Antibody variants against a YciI family protein

The target is a YciI family protein from Gammaproteobacteria, and the sequence shown may be one domain of it.

Target sequence: MATFLVVLSRDTDVSDDMITAHRAFLADLRAEKRLGLAGPFKDVRGGAYILEAETLSMAQEEAARDPLISEGIAQATVHEWAAHA

The binder is an antibody Fv, with a heavy chain variable domain (HC) and a light chain variable domain (LC).

Starting design: VH: QVQLVQSGAEVKKPGASVKVSCKASGYIFKHSFMHWVRQAPGQRLEWMGWILPDFGNTRYSQKFQDRVTITRDTSTTTAYMELSSLRSEDTAVYYCALYLFTRGGDLSQIWGQGTMVTVSS VL: DIVMTQSPDSLAVSLGERATINCKSSQSLLNKQLQIERLAWYQQKPGQPPNLLIYWASKRASGVPDRFSGSGSGTDFTLTISSLQAEDVAVYYCHQTGSLPKTFGGGTKVEIK

Predicted structure:
Amino acid sequence: MATFLVVLSRDTDVSDDMITAHRAFLADLRAEKRLGLAGPFKDVRGGAYILEAETLSMAQEEAARDPLISEGIAQATVHEWAAHA
Amino acid sequence: QVQLVQSGAEVKKPGASVKVSCKASGYIFKHSFMHWVRQAPGQRLEWMGWILPDFGNTRYSQKFQDRVTITRDTSTTTAYMELSSLRSEDTAVYYCALYLFTRGGDLSQIWGQGTMVTVSS
Amino acid sequence: DIVMTQSPDSLAVSLGERATINCKSSQSLLNKQLQIERLAWYQQKPGQPPNLLIYWASKRASGVPDRFSGSGSGTDFTLTISSLQAEDVAVYYCHQTGSLPKTFGGGTKVEIK
């Protein structure tokens, strides 16, 4: 398993109500114990979450399963992260 | 198993409205966008819009935005598409569809059987 | 709107032979950040709803026989049926999912020669 930082951004026309589908997606990852810290940015639209996956390609595919991403409502970037406590 | 069952065929006059229902069974109704798509005879498929059934959020194609309303009733797990000010070019089969990612990552789609709407004078 | 253009409009292929269908989009469908192509392929038989074959340009949907494969990137995509079977007689559509409104190609009718 490796650690990935997923950074979310959304267009100015995406309502906060549409973020609720994203939260359900994160809840599934949390139930599978593959979600680390997650939350919205306070200063700009968007947010980030930490994802555990085997490879970058697998992390990218997982991020693409988010309904907001798969429906073209929001965008994500995925970075393998050598984070330290 | 998730199924989508739509209401029956309708014949309408120009200027009328039609409301097509799409009943979902199963518990994958959550976390999925339900799409509405139509197909005129011999024509390509045409996306009309979607609803997020849990919360009622909608997005419409600009082409239909003034005439389409998509709603849902969570107690009966049923979505509705209403198209107003019907014209003969609205004659088409209307579909509802769910796009579902399974645990393990495969995409599956569930389509309703289609509802033929005929607009004629 | 992203325009999806398919070729050919129709295709006649002998049983057991390869069928190849092309799709071109007016804009790139690549999500560079996630390395996925936002392109799907559908099969539609008369009187039936569309059936998903391929998503993300090359991933087979659940239950789709492995004779169906997708390839391509950016703006140019291909659906291949490696050994045509009688049940594969249908109209095939490409579909972009990355930008609203979601749009479909004009279709390719595949027939037995």
């Amino acid at each position: 398993m490796a650690t990935f930082l997923v950074v979310l951004s959304r267009d100015t026309d995406v309502s906060d109500d549409m973020i609720t589908a994203h939260r359900a997606f994160l809840a599934d990852l949390r139930a599978e114990k593959r979600l680390g810290l997650a939350g919205p940015f306070k200063d700009v639209r968007g947010g980030a979450y930490i994802l555990e996956a085997e490879t970058l390609s697998m992390a990218q595919e997982e991020a693409a399963r988010d309904p907001l991403i798969s429906e073209g409502i929001a965008q994500a970037t995925v970075h393998e992260w050598a984070a330290h406590a | 198993q998730v199924q989508l069952v739509q209401s029956g065929a309708e014949v309408k006059k120009p200027g009328a409205s039609v409301k097509v229902s799409c009943k979902a069974s199963g518990y994958i109704f959550k976390h999925s966008f339900m799409h509405w798509v139509r197909q005129a005879p011999g024509q390509r498929l045409e996306w009309m819009g979607w609803i997020l059934p849990d919360f009622g959020n909608t997005r419409y194609s600009q082409k239909f935005q003034d005439r389409v309303t998509i709603t849902r009733d969570t107690s009966t797990t049923t979505a509705y598409m209403e198209l107003s000010s019907l014209r003969s070019e609205d004659t088409a089969v209307y579909y509802c569809a769910l796009y579902l990612f399974t645990r393990g990552g495969d995409l599956s789609q569930i389509w309703g059987q289609g509802t033929m709407v005929t607009v004629s004078s | 709107d992203i325009v999806m253009t398919q070729s050919p409009d129709s295709l006649a292929v002998s049983l057991g032979e390869r069928a190849t269908i092309n799709c071109k989009s007016s804009q790139s469908l690549l999500n560079k950040q996630l390395q996925i192509e936002r392109l799907a392929w559908y099969q539609q038989k008369p009187g039936q709803p569309p059936n998903l074959l391929i998503y993300w340009a090359s991933k087979r949907a659940s239950g789709v026989p492995d004779r169906f494969s997708g390839s391509g990137s950016g703006t140019d995509f291909t659906l291949t049926i490696s050994s045509l079977q009688a049940e594969d007689v249908a109209v095939y559509y490409c579909h972009q999912t990355g930008s609203l409104p979601k749009t479909f190609g004009g279709g390719t009718k595949v027939e037995i020669k």

Everything reported here, structures and outcomes alike, was computed by models and not measured at the bench, so whether any of these antibodies really binds is unknown. Residues are numbered sequentially along each chain as shown.

The site on the target was built mostly from two helical stretches. One ran from Asp17 to Glu32, with Met18, Ala21, Ala24 and Asp28 along it; the other ran from Gln60 to Glu71. A strand from Gln75 to Val78 added a smaller patch. The surface mixed small greasy residues with many acids, and Arg65 was a basic exception. In the starting model, HC covered the first helix and reached Arg65 and Glu71, while LC lay over the second helix. LC Lys59 and LC Lys102 formed salt bridges with target Glu61 and Glu71. Each variant below was compared with the parent, the best design up to that point, and replaced it only if it was predicted to bind better.

The first variant carried HC H31K, in CDR-H1, and was predicted to bind better than the parent. His31 had rested against target Ala24. Lys31 instead formed a salt bridge with target Asp28, one helical turn further along. A full positive charge facing an acid probably suited this spot better than histidine did. H31K was kept in the new parent.

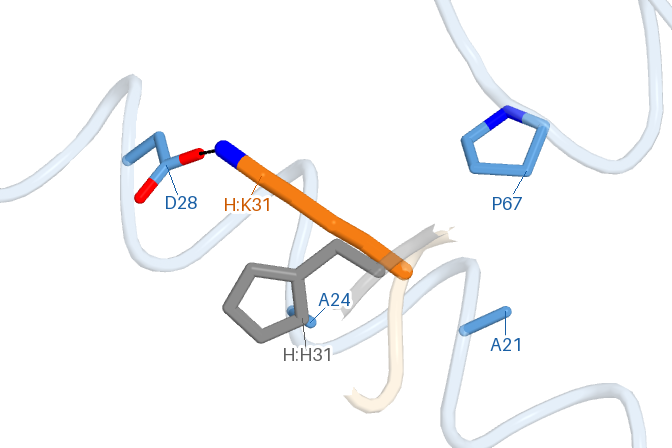
Close-up of HC H31K with target Ala21, Ala24, Asp28 and Pro67; the old side chain is gray, the new one orange and the target's residues blue. These views use one predicted model apiece and draw its polar contacts as dashes; the text counts only contacts that most of the models share.

Next came HC K30N, the neighboring position in CDR-H1. The modelled interaction was about as strong as before, so the parent stayed. Neither Lys30 nor Asn30 held a steady contact with the target, which fits a change that made little difference. LC Gln33 did pick up a contact with target Thr77, with no visible benefit.

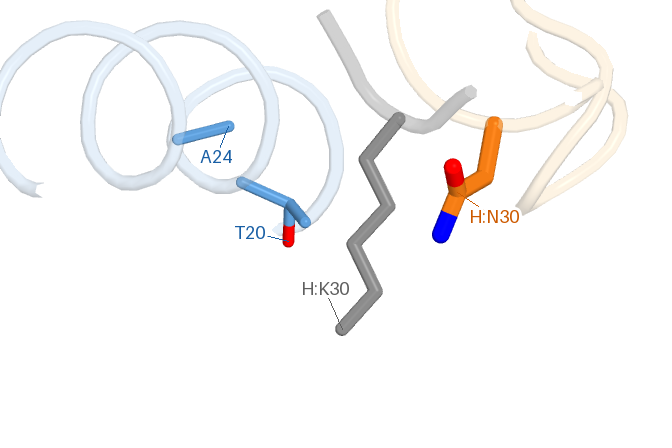
Close-up of HC K30N with target Thr20 and Ala24.

HC F55L, in CDR-H2, was predicted to bind worse, and the parent was retained. Phe55 sat against target Asp17 and Thr20 at the start of the first helix, and Leu55 touched the same two residues. The contact list therefore hides the difference. A likely reason is that leucine, smaller and not aromatic, covered this surface less fully.

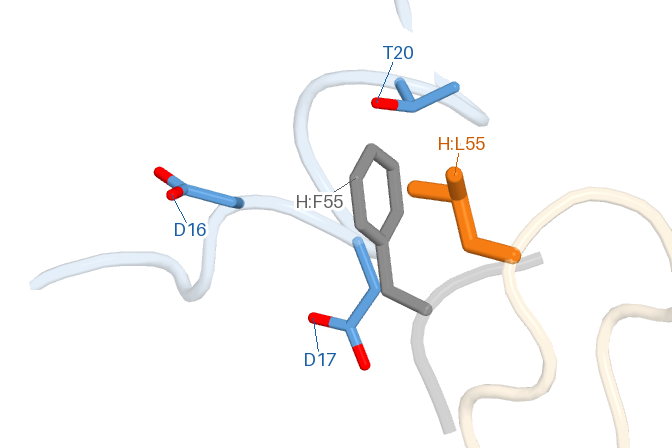
Close-up of HC F55L with target Asp16, Asp17 and Thr20.

The next variant joined two CDR-H2 changes to one in CDR-L3: HC P53A + HC N57T + LC L100Y. It was predicted to bind better and became the parent. Position 53 had no steady contact before or after. HC Asn57 had hydrogen bonded to target Ser15 and touched Met18; Thr57 turned to Asp17, with both a hydrogen bond and close packing. LC Leu100 had only grazed target Glu71, whereas Tyr100 lay against it and hydrogen bonded to both its side chain and its backbone. Tyrosine's polar hydroxyl may have helped beside this acid, but the three changes were not separated.

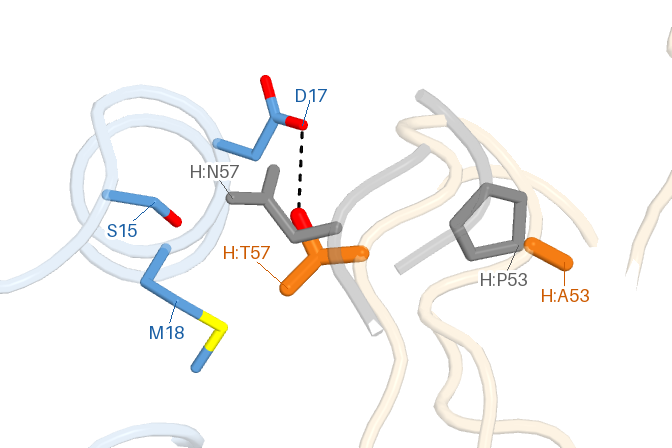
Close-up of HC N57T and HC P53A with target Ser15, Asp17 and Met18.

LC Y100D then changed that same CDR-L3 residue alone, and the modelled interaction became far weaker. The parent was unchanged. Asp100 kept none of Tyr100's contacts with target Glu71, and HC Leu52 also lost its contact with target Met18. Because this was a single change, the loss can be assigned to it. An acid placed near another acid would be expected to be repelled.

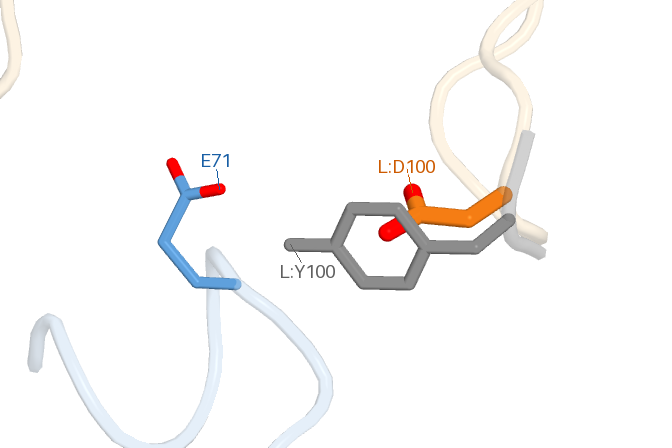
Close-up of LC Y100D with target Glu71.

LC I36P + LC R38N + LC Y100F, two changes in CDR-L1 and one in CDR-L3, was predicted to bind far worse, so none was kept. Pro36 actually touched more of the target than Ile36 had, reaching Gln60, Glu61 and Ala64. Asn38 made only faint contact with Ile69 and Ser70, where Arg38 had made none. Phe100 still lay against Glu71 but, lacking the hydroxyl, lost both of Tyr100's hydrogen bonds. That loss may have contributed, though the variant cannot say how much.

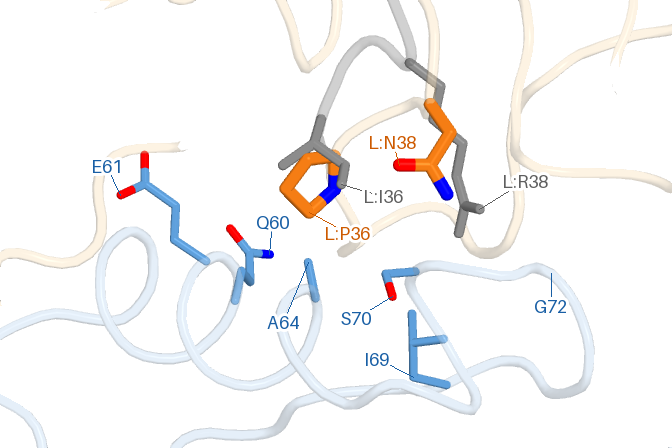
Close-up of LC I36P and LC R38N with target Gln60, Glu61, Ala64, Ile69, Ser70 and Gly72.

HC K30L + HC D54Q + HC F101Y spread its changes over all three heavy chain loops. It, too, was predicted to bind far worse, and the parent stood. Positions 30 and 54 had no steady contact with either residue, and Tyr101 lay against target Arg65 just as Phe101 had. HC Leu52 lost its contact with Met18, but that hardly accounts for so large a drop. The contacts leave this result unexplained.

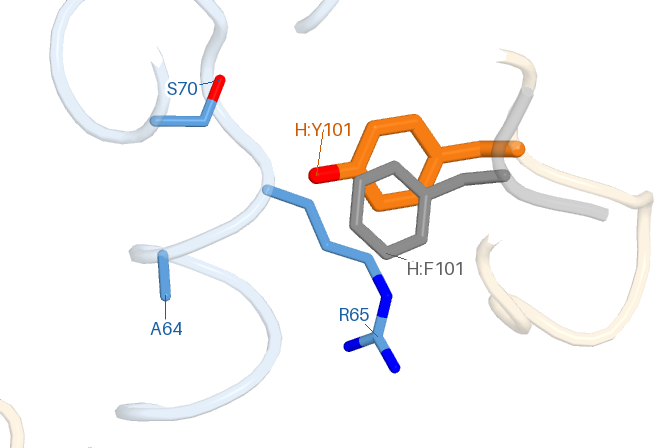
Close-up of HC F101Y with target Ala64, Arg65 and Ser70.

In HC F55M + HC T57V + LC Y100F, two CDR-H2 changes accompanied one in CDR-L3. The variant was predicted to bind worse and was set aside. Met55 moved off target Asp17 and onto Thr20 and Ala21. Val57 lost Thr57's hydrogen bond to Asp17 and only brushed Met18, and Phe100 had just a faint contact left with Glu71. Two polar groups that had faced acids were gone, a plausible reason for the loss, but the share of each change is unknown.

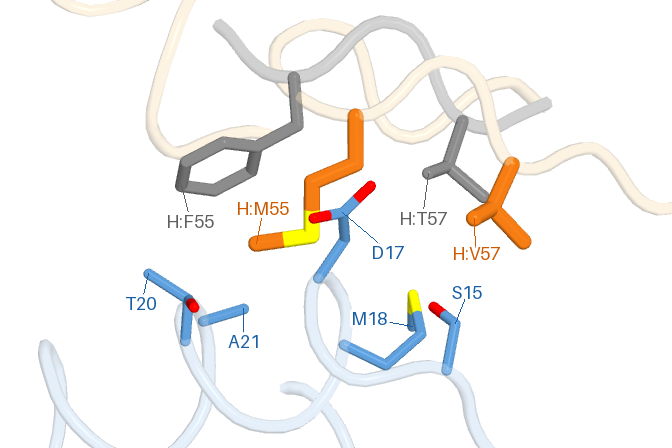
Close-up of HC F55M and HC T57V with target Ser15, Asp17, Met18, Thr20 and Ala21.

HC H35N, deep in CDR-H1, gave a modelled interaction weaker than the parent's, which therefore stayed. His35 had only a marginal contact with target Glu71, and Asn35 had none. Around it, HC Trp50 gained contact with Glu71, while HC Leu52 lost Met18 and LC Tyr100 lost its hydrogen bond to the Glu71 backbone. The smaller asparagine may have let these neighbors resettle less favorably.

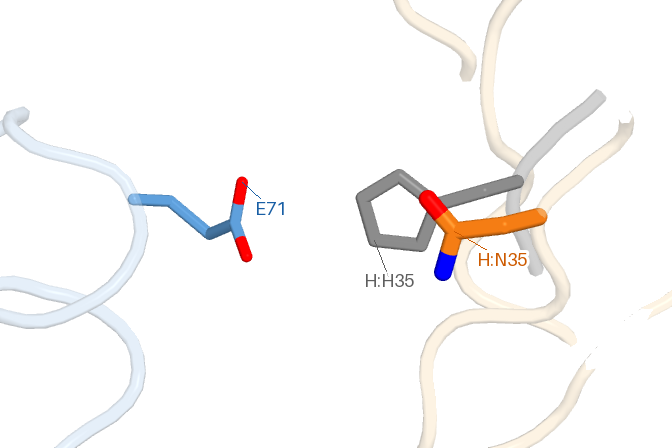
Close-up of HC H35N with target Glu71.

HC L52W + LC W56E + LC K59N altered CDR-H2 and, twice, CDR-L2. The variant was predicted to bind far worse and was not carried forward. In the parent, HC Leu52 touched target Met18, LC Trp56 covered Glu61, Ala64 and Arg65, and LC Lys59 formed a salt bridge with Glu61. The model could not place the new variant reliably, so its contacts should not be read. Taking a positive charge away and adding a negative one near Glu61 is a likely problem, but the changes came together.

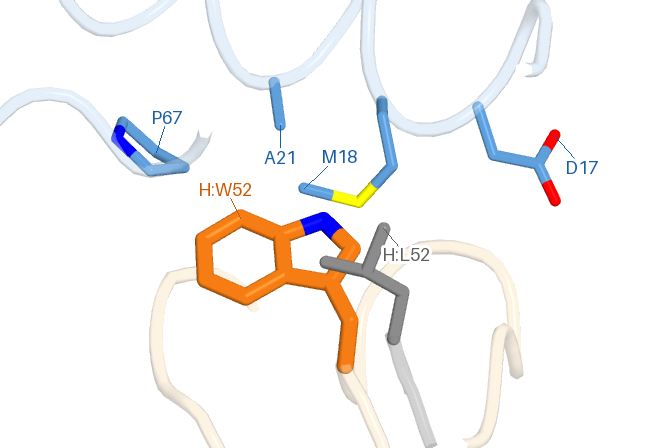
Close-up of HC L52W with target Asp17, Met18, Ala21 and Pro67.

HC R103N, in CDR-H3, was predicted to bind far worse, leaving the parent in place. Arg103 had merely skimmed target Glu32, while Asn103 hydrogen bonded to it and lay against it. More local contact thus came with a much poorer prediction. The whole binding pose also shifted, so the new contact was not simply added to the old ones. Losing a positive charge near an acidic helix may have mattered.

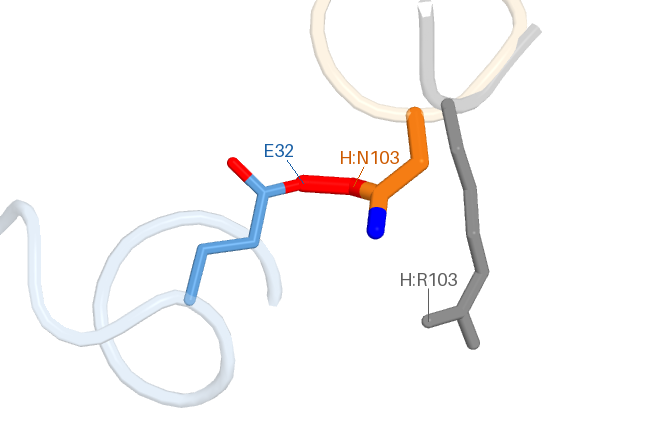
Close-up of HC R103N with target Glu32.

LC T97S, in CDR-L3, was predicted to bind worse, and the parent remained. Thr97 had touched target Ser70 only lightly, and Ser97, smaller by one methyl group, did not hold even that. So slight a contact explains the result only weakly.

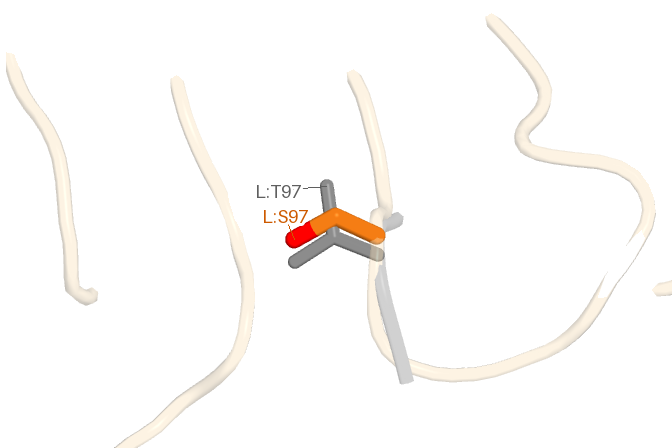
Close-up of LC T97S, with no target residue close enough to be drawn.

HC K30L returned to CDR-H1, this time alone, and was predicted to bind better, so Leu30 entered the parent. Neither Lys30 nor Leu30 had a steady contact, and the model offers no clear reason for the gain. The result does clarify the earlier triple containing K30L: its large loss probably came from D54Q, F101Y or the combination, not from Leu30 by itself.

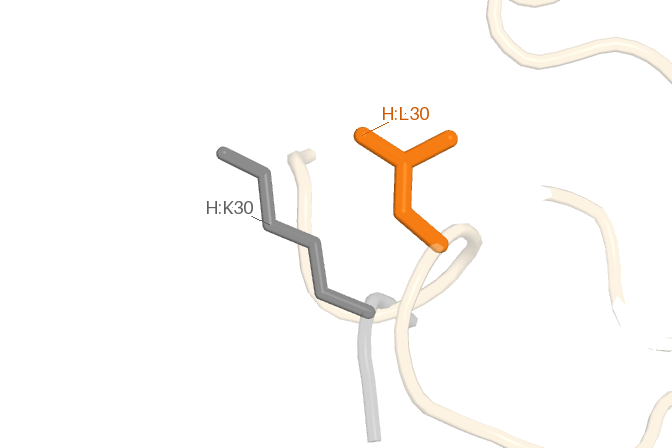
Close-up of HC K30L, with no target residue close enough to be drawn.

HC F29P + LC Q33N + LC K102R touched CDR-H1, CDR-L1 and CDR-L3. It was predicted to bind better and became the parent. Position 29 made no steady contact in either form. LC Asn33 kept Gln33's backbone hydrogen bond to target Gln60 and its contact with Thr77. LC Arg102 kept the salt bridge with Glu71 and added a side-chain hydrogen bond to the backbone of Ser70, which arginine's larger polar group may have favored. HC Lys31 gained contacts with Ala21 and Phe25 and again showed its salt bridge with Asp28. Against this, HC Phe33 lost Ile73, HC His35 lost a hydrogen bond to Glu71 and HC Trp50 lost Met18. No single change can claim the credit.

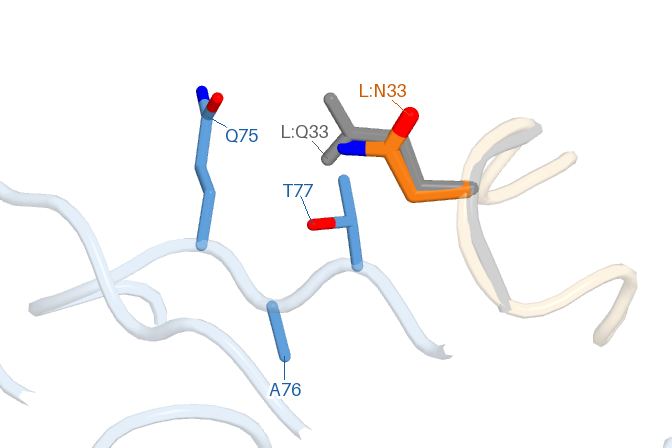
Close-up of LC Q33N with target Gln75, Ala76 and Thr77.

HC S32A + HC G56S + HC Y99I placed one change in each heavy chain loop. The modelled interaction grew stronger than the parent's, and all three were kept. Positions 32 and 99 had no steady contact before or after. Ser56 preserved the hydrogen bond that Gly56's backbone had made to target Asp17. Elsewhere, HC Leu30 came to rest against Ala24. The contacts do not show which change mattered.

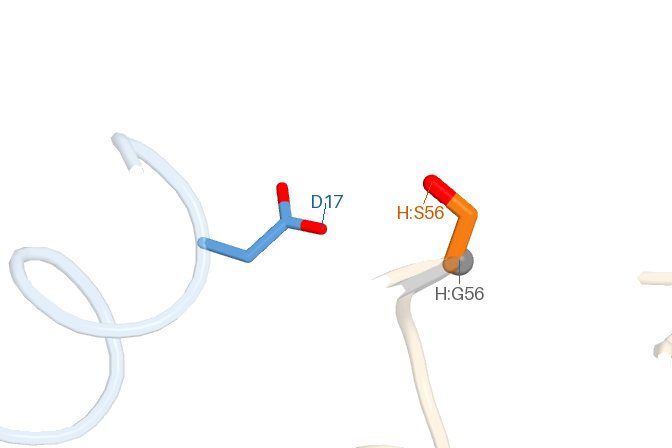
Close-up of HC G56S with target Asp17.

That last variant was the best design overall, predicted to bind far better than the starting one.

Final design: VH: QVQLVQSGAEVKKPGASVKVSCKASGYIPLKAFMHWVRQAPGQRLEWMGWILADFSTTRYSQKFQDRVTITRDTSTTTAYMELSSLRSEDTAVYYCALILFTRGGDLSQIWGQGTMVTVSS VL: DIVMTQSPDSLAVSLGERATINCKSSQSLLNKNLQIERLAWYQQKPGQPPNLLIYWASKRASGVPDRFSGSGSGTDFTLTISSLQAEDVAVYYCHQTGSYPRTFGGGTKVEIK

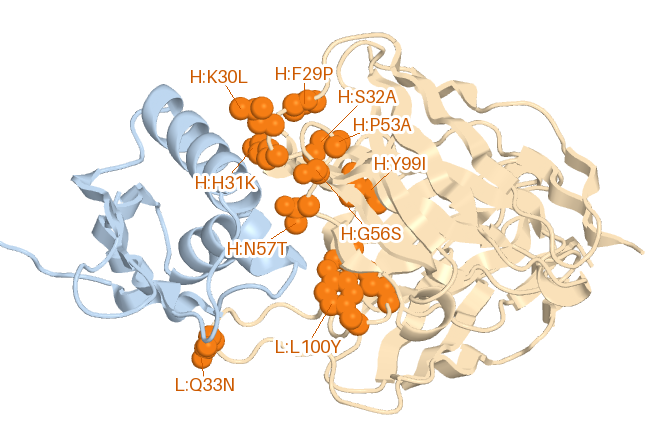
The whole final complex, with the target in pale blue, the binder in pale orange and the side chains that differ from the start as orange spheres.

What, then, does this target want from a binder? Above all, the predictions favor positive charge opposite its acids. In the final model HC Lys31 and HC Arg103 paired with Asp28, LC Lys59 with Glu61 and LC Arg102 with Glu71. Lysine at HC 31 and arginine at HC 103 each have support from a single change; the evidence for LC 59 and LC 102 came from combinations.

At LC 100, beside Glu71, a tyrosine that combines an aromatic ring with a hydroxyl looks best. Aspartate there was strongly disfavored, and phenylalanine appeared only in losing combinations. At HC 55, by Asp17 and Thr20, phenylalanine was favored over leucine, and probably over methionine. HC 57 seems to suit a small polar residue such as threonine, which can hydrogen bond to Asp17; valine fared poorly, but only in company.

The predictions also favor keeping histidine at HC 35 and threonine at LC 97, even though their contacts were slight. Leucine was preferred at HC 30, for reasons the model does not make plain. HC Leu52 and LC Trp56 supply greasy cover over Met18, Ala21 and Ala64, and replacing them together with LC Lys59 went badly. What to avoid, then, is an added acid near Glu71, the loss of positive charge at HC 103, and the assumption that more contacts always mean a better prediction.